The target is an XRE-family HTH domain transcriptional regulator from Methylobacterium.

Target sequence: MKTSPDRNRALTADIGPSPLGDESSKHYRDAESQGRLGETVSKNLGGRVRDLRKKRGLTLNELSGRSQVSRAFLSAIERSEKSPTLPIIVRIARGLNVSMSALLGVEPAATGVASNRSADQVTFRDPQSGFERTVLSPLREGGGAEIVKHCIPPGQSSGLLPVYPTAVEKHILMQEGELTALIDDQEYKISSGDTLSFMIESSYRLCNEGSVPCVYIVVMVERG

Starting binder sequence: MTKEEQYDEAIKEQFLRLGMTPEEAEELLKEYKEIKKERPDLNPFGIIDYLKIEHLAERKKEER

Folding the sequences together gives this model.
Amino acid sequence: MKTSPDRNRALTADIGPSPLGDESSKHYRDAESQGRLGETVSKNLGGRVRDLRKKRGLTLNELSGRSQVSRAFLSAIERSEKSPTLPIIVRIARGLNVSMSALLGVEPAATGVASNRSADQVTFRDPQSGFERTVLSPLREGGGAEIVKHCIPPGQSSGLLPVYPTAVEKHILMQEGELTALIDDQEYKISSGDTLSFMIESSYRLCNEGSVPCVYIVVMVERG
Amino acid sequence: MTKEEQYDEAIKEQFLRLGMTPEEAEELLKEYKEIKKERPDLNPFGIIDYLKIEHLAERKKEER
């Protein structure tokens, strides 16, 4: 994919150093938690594979050919007799021509109503900083609000958060701990129950200067 | 799987959960790694969001 002039402008914005210092952030990077990948997939995976396959009008042989997963293994997966690895899950999603979210059960029902059970939520952790994201909103084609949960470990920084190629409004709803936001050379400190709202017009940083994990909900809305 | 491969799969999963196809997620992973190599100070999820937004804007221009 080609690098556009707009990407260079958006990604090269300069801001001051983190109040926590990069050296201390790097000290905590040997973490932990490489096991979160593939963790907490839907317990109904086999049933969802079968339902999607039948909806697409595919036999097991046809899905086998499209996914390069053996017919026997697909059958066992559909019956919940085998737990596929993440690469196998990706192959199945490709064979079905669906997103991983459709396969893992976060699509809205025919009514347009979607529920996202906490047990089905997957948290992704940056092993270098310990920064975590959990996607809370359902997948939708175009538009709408994106809702995620973030966690920043004590003493850590998000690192630099970029300006996006479209106008994006960001709302931070504090749940636990304290957050220091460094936006346009200004410092905004918020704690549990507070909100912070702004248009993303420059690169910025979010820092946890406290001694406990900082947990907050983010709502991002594209404004065009 | 190595730790690097596990991390790559996690990044692709982020793109998939944001609505990309598996083929798109493979392409965007390559772009992610190029950006992260040049700018290790950038937040990984910020890069992912940037690339998702950029890619969807490009897709919309091509779909008529």

Every structure and effect described here comes from a computational prediction, and none has been confirmed by experiment.

## Variant 1: D41N and P44R

Substituting D41N and P44R into the starting binder is expected to hurt. Originally, the binder's loop residue D41 makes a backbone-to-backbone hydrogen bond with target L160, while P44, at the start of helix 3, rests against target D126. The variant has no reliable bound position. Asparagine keeps the backbone groups but loses a charge, and arginine replaces a compact, rigid ring with a long chain. Either could be responsible, and the starting design remains the running best.

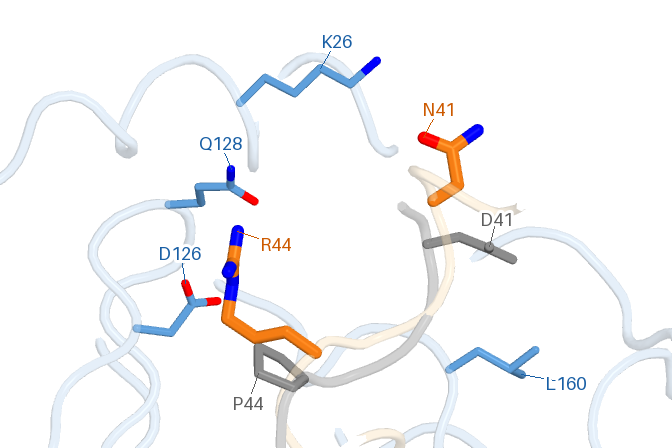
D41N and P44R overlaid on the earlier pose near target K26, D126, Q128 and L160, with old side chains gray, new ones orange and target residues blue. Each close-up shows one of several predicted models, with close polar atoms joined by dashes; only those that persist from model to model count as bonds in the text.

## Variant 2: R17E and F45N

Together, R17E and F45N are expected to hurt badly. Binder R17, in helix 1, only grazes the target around L104 and V122, whereas F45, in helix 3, packs against target F124, F131 and R133. After the substitutions, the complex cannot be modelled with confidence. A small, polar asparagine is a poor replacement for a ring in an aromatic patch, which may explain the loss, although the charge reversal at 17 could also contribute.

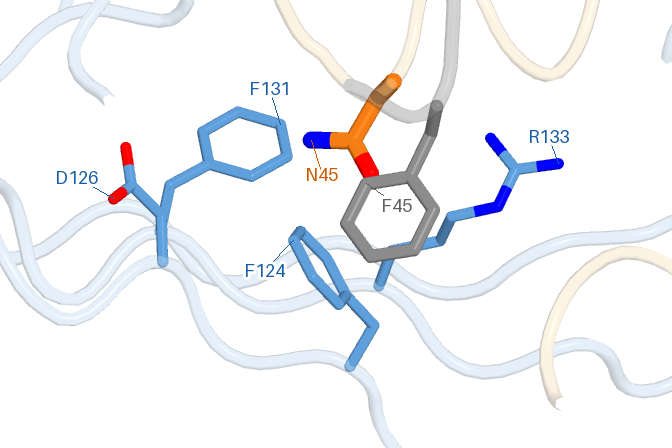
F45N beside target F124, D126, F131 and R133.

## Variant 3: E26Q

E26Q is expected to make little difference. This position in binder helix 2 has no consistent contact with the target as either glutamate or glutamine, so its charge probably matters little. Elsewhere, binder R17 settles against target V122, without a clear benefit. The substitution is not kept.

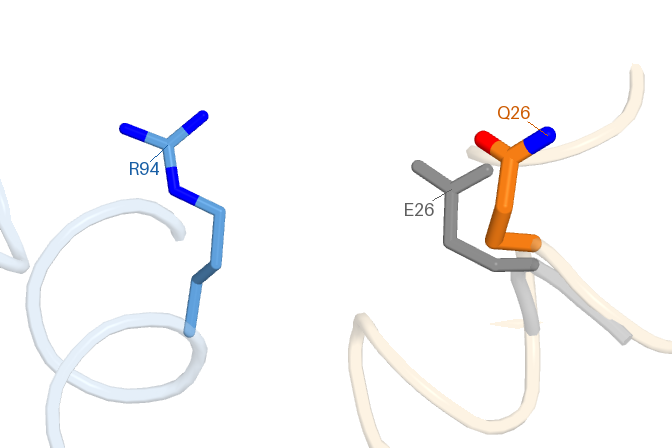
E26Q shown with target R94.

## Variant 4: L51E

A single substitution in helix 3, L51E, is expected to hurt severely. Binder L51 only brushes target R7, yet with glutamate there the binding arrangement becomes uncertain. So faint a contact does not explain the result. The leucine may support the binder's own fold, or occupy a sheltered spot where a charge is costly.

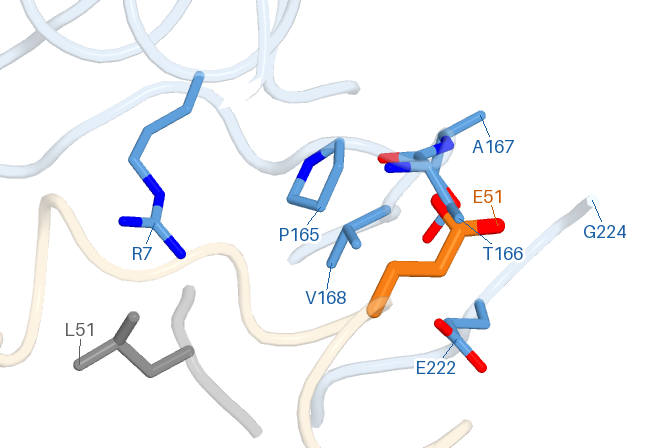
L51E overlaid on the earlier pose, with target R7, P165, T166, V168 and E222.

## Variant 5: D41E and D49T

The pair D41E and D49T is expected to hurt. In the running best, binder D49 in helix 3 forms a salt bridge with target R133 and packs against Y164, though it also lies near the like-charged E146. The variant yields no dependable pose. Threonine would relieve that repulsion but give up the salt bridge, plausibly a poor trade. The longer acid at binder 41, whose backbone bonds to target L160, may share the blame.

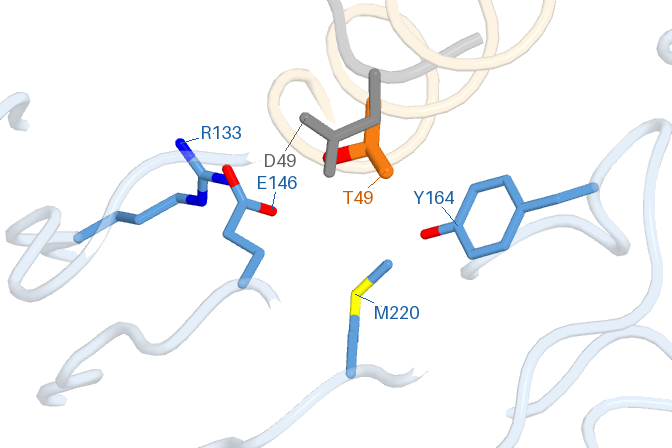
D49T among target R133, E146, Y164 and M220.

## Variant 6: L42F

On its own, L42F is expected to hurt. Binder L42 packs against target L160 from the loop before helix 3, and both its neighbours, D41 and N43, hydrogen-bond to that residue's backbone. With phenylalanine, the binder is no longer placed convincingly. Both side chains are hydrophobic, so shape is the likely problem: a broad, rigid ring may disturb the close pairing of the backbones.

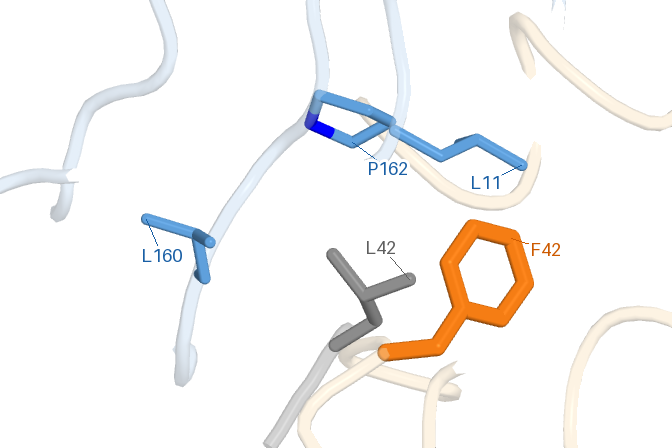
L42F overlaid on the earlier pose, beside target L11, L160 and P162.

## Variant 7: Y7H and E13Q

Y7H with E13Q is expected to neither help nor hurt. Both lie in binder helix 1. Y7 packs against target P127, a contact that histidine does not sustain, while position 13 moves from target M100 to F124. The changes may offset each other, or both may be minor. Neither is carried forward.

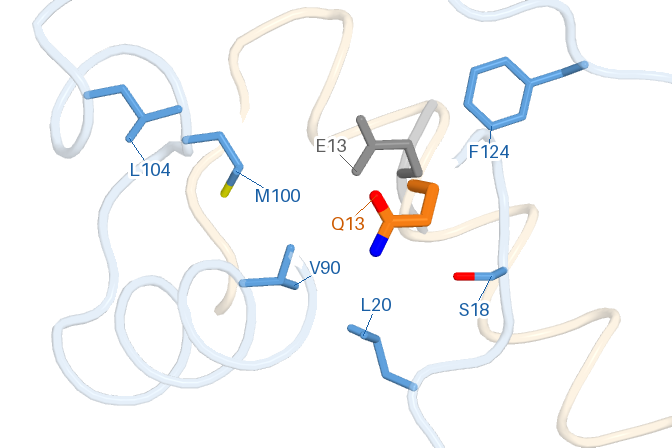
E13Q with nearby target residues, including V90, M100, L104 and F124.

## Variant 8: L28Y and L42Y

Introducing L28Y and L42Y is expected to hurt considerably. Binder L28, in helix 2, makes no lasting target contact, while L42 lies against target L160. No trustworthy complex emerges with the tyrosines. This agrees with L42F in suggesting that a ring fits poorly at 42, though the added bulk at 28 could also upset the binder's own packing.

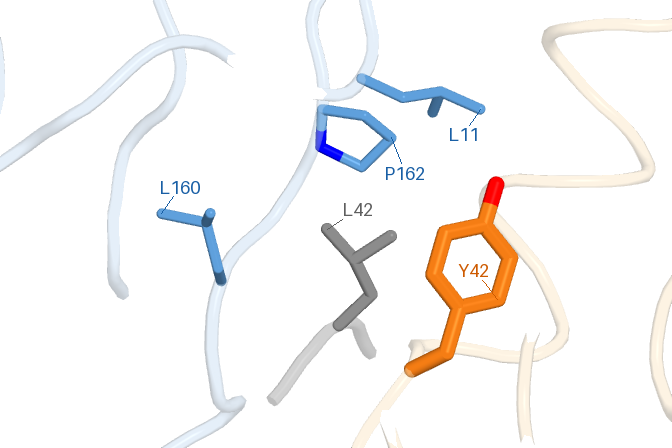
L42Y overlaid on the earlier pose, next to target L11, L160 and P162.

## Variant 9: G46I

G46I is expected to hurt a great deal. Binder G46, in helix 3, lightly touches target L161, P162 and Y164, and isoleucine leaves the binder without a well-defined position. Glycine probably lets the helix approach this target loop closely, leaving no room for a branched side chain. A sparse contact need not mean there is a cavity to fill.

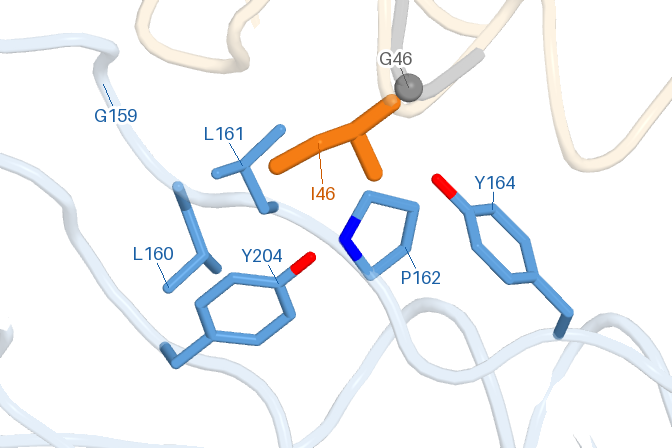
G46I overlaid on the earlier pose, with target G159 through P162, Y164 and Y204.

## Variant 10: D41Q and E54Q

Combined, D41Q and E54Q are expected to hurt sharply. Binder E54, in helix 3, forms a salt bridge with target R7, which a neutral amide cannot reproduce. Neither this region nor the backbone bond from binder 41 to target L160 can be modelled reliably in the variant. The missing salt bridge is a plausible cause. However, replacing D41 has also accompanied losses in variants 1 and 5, always alongside another substitution, so its share is unresolved.

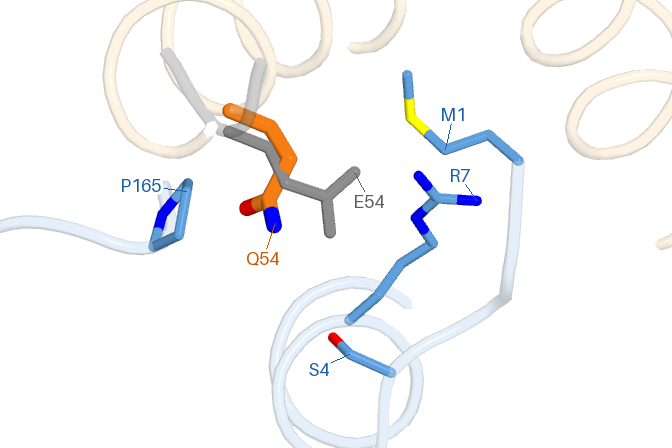
E54Q overlaid on the earlier pose, near target M1, S4, R7 and P165.

## Variant 11: Q14M

Q14M is expected to help. In binder helix 1, Q14 only skims target F124, R133 and V135, whereas methionine packs against target I15 and F124. A flexible, nonpolar chain probably suits these hydrophobic partners better than an amide does. The pose also shifts: binder R17 meets target V122, binder I53 reaches target E222, and binder R59 forms a salt bridge with target E141. This variant becomes the running best.

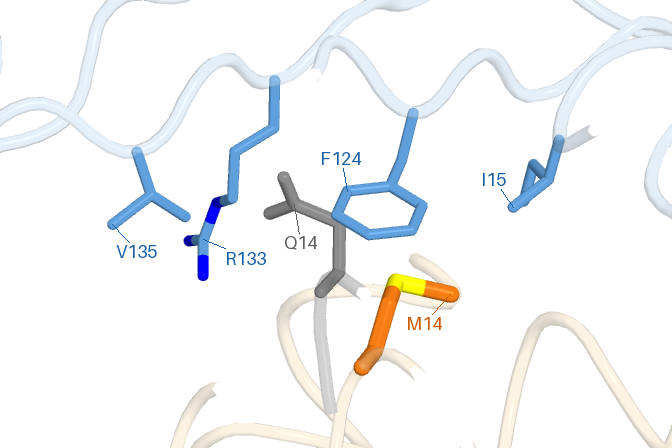
Q14M beside target I15, F124, R133 and V135.

## Variant 12: L42M and I53L

Added to Q14M, the substitutions L42M and I53L are expected to help greatly. Binder M42 keeps leucine's contact with target L160 and extends to P162. In helix 3, L53 retains isoleucine's packing on target Y164 and P165 but leaves T166 and E222. As the pose adjusts, binder E13 comes away from target F124, and binder T21 from target V98.

Methionine's slim, unbranched chain may fit where the aromatic rings seemingly could not, and leucine generally suits a helix better than isoleucine. Neither substitution is tested alone, so the credit belongs to the pair, and both join the running best.

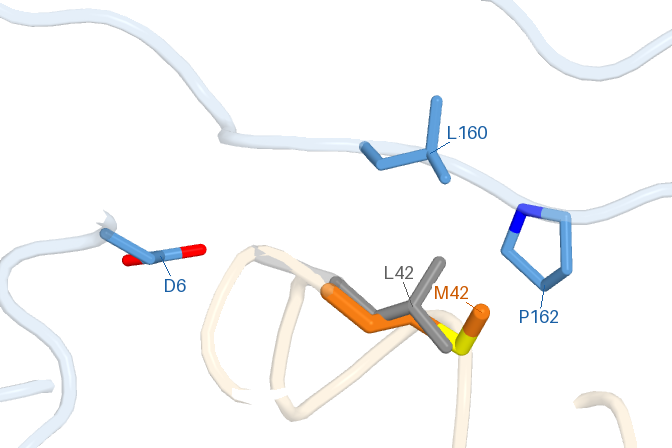
L42M with the old binder overlaid on the new pose, near target D6, L160 and P162.

## Variant 13: P44V and K52E

P44V and K52E together are expected to hurt substantially. In the running best, binder P44 has only a glancing contact with target D126, and K52, in helix 3, forms a salt bridge with target E146. The variant cannot be positioned with any certainty. Glutamate would turn that attraction into repulsion, with binder D49 already close to the same target acid. Losing the proline, as in variant 1, may also unsettle the start of the helix.

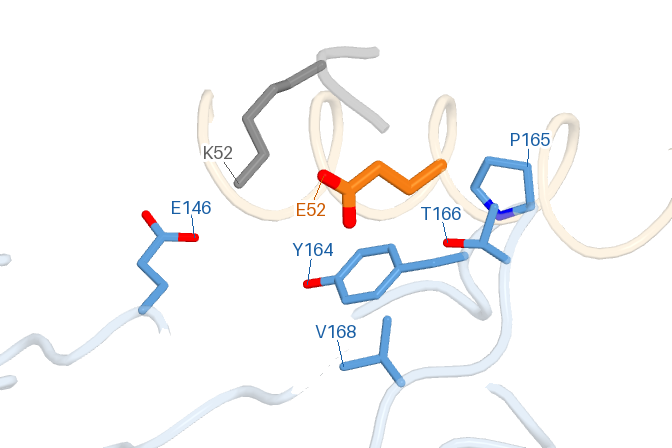
K52E overlaid on the earlier pose, with target E146, Y164, P165, T166 and V168.

## Variant 14: E13D

Shortening the acid with E13D is expected to leave binding about the same. Binder E13 now just grazes target V41, and after a shift in pose the aspartate makes similarly faint contact with target L104 and F124. As with E13Q, the position seems tolerant of different polar side chains. The running best keeps its glutamate.

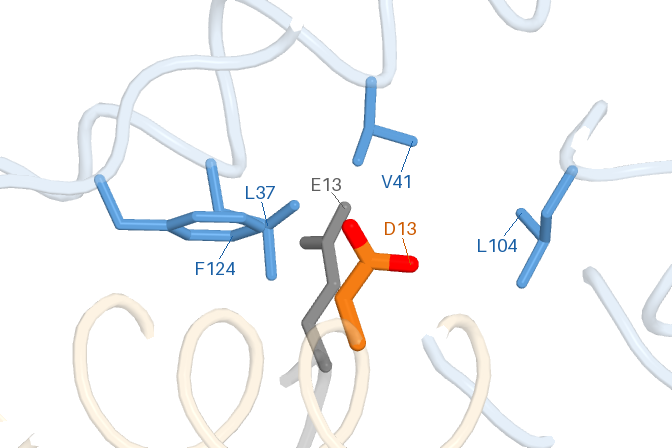
E13D among target L37, V41, L104 and F124.

## Variant 15: E9Q and I48V

E9Q paired with I48V is expected to help. Binder position 9, in helix 1, lightly touches target L86 both before and after, and position 48, in helix 3, has no regular target contact in either form. The pose shifts, and binder E13 again packs on target F124. The substituted residues' own contacts do not explain the gain, which may come indirectly from how the helices settle. Both substitutions are kept.

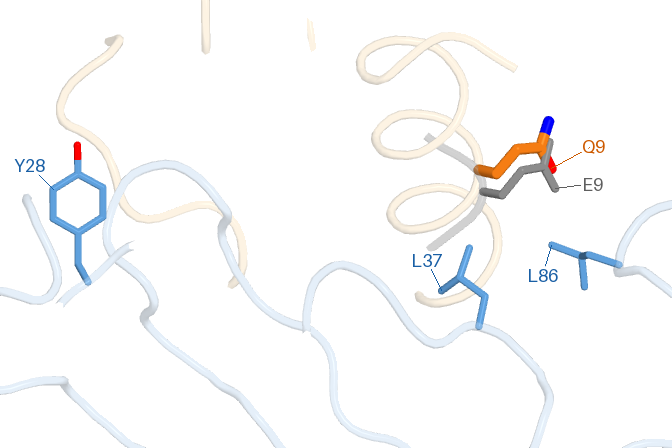
E9Q with target Y28, L37 and L86.

## The resulting design

Variant 15 is the best design overall, carrying E9Q, Q14M, L42M, I48V and I53L. Its interface is modelled with confidence, and it is predicted to bind far better than the starting design.

Final binder sequence: MTKEEQYDQAIKEMFLRLGMTPEEAEELLKEYKEIKKERPDMNPFGIVDYLKLEHLAERKKEER

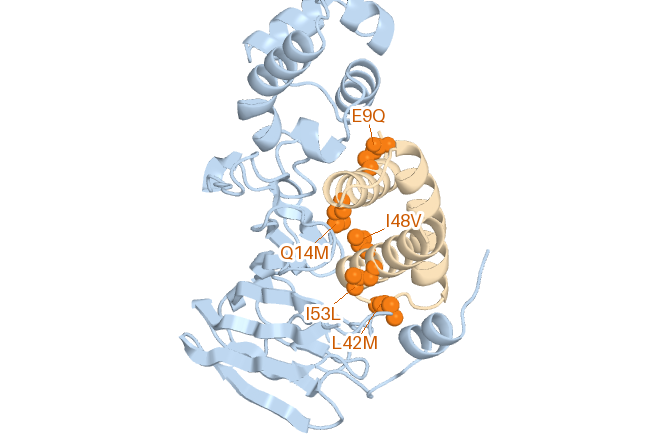
The whole final complex, with the target pale blue, the binder pale orange and side chains that differ from the start as orange spheres.

## What this target wants from a binder

The predictions favor nonpolar packing around target F124, supplied by an aromatic ring at binder 45 and methionine at 14. Along the target loop from L160 to P165, they favor backbone hydrogen bonds from binder 41 and 43, glycine at 46, and the combination of methionine at 42 with leucine at 53. Binder Y50 also packs broadly here and against target R7, A10 and L11, though it is never varied.

The favored designs keep complementary charges: binder E31 and E54 with target R7, D49 with target R133, K52 with target E146 and, in the final model, D41 with target R205. None of these charges is tested in isolation.

The clearest things to avoid, according to the predictions, are an aromatic ring at binder 42, bulk at 46 and an acid at 51. Replacing D41, P44 or F45, or breaking the salt bridges of helix 3, also looks risky, on the evidence of paired substitutions. Positions 13 and 26 appear more forgiving of conservative polar changes.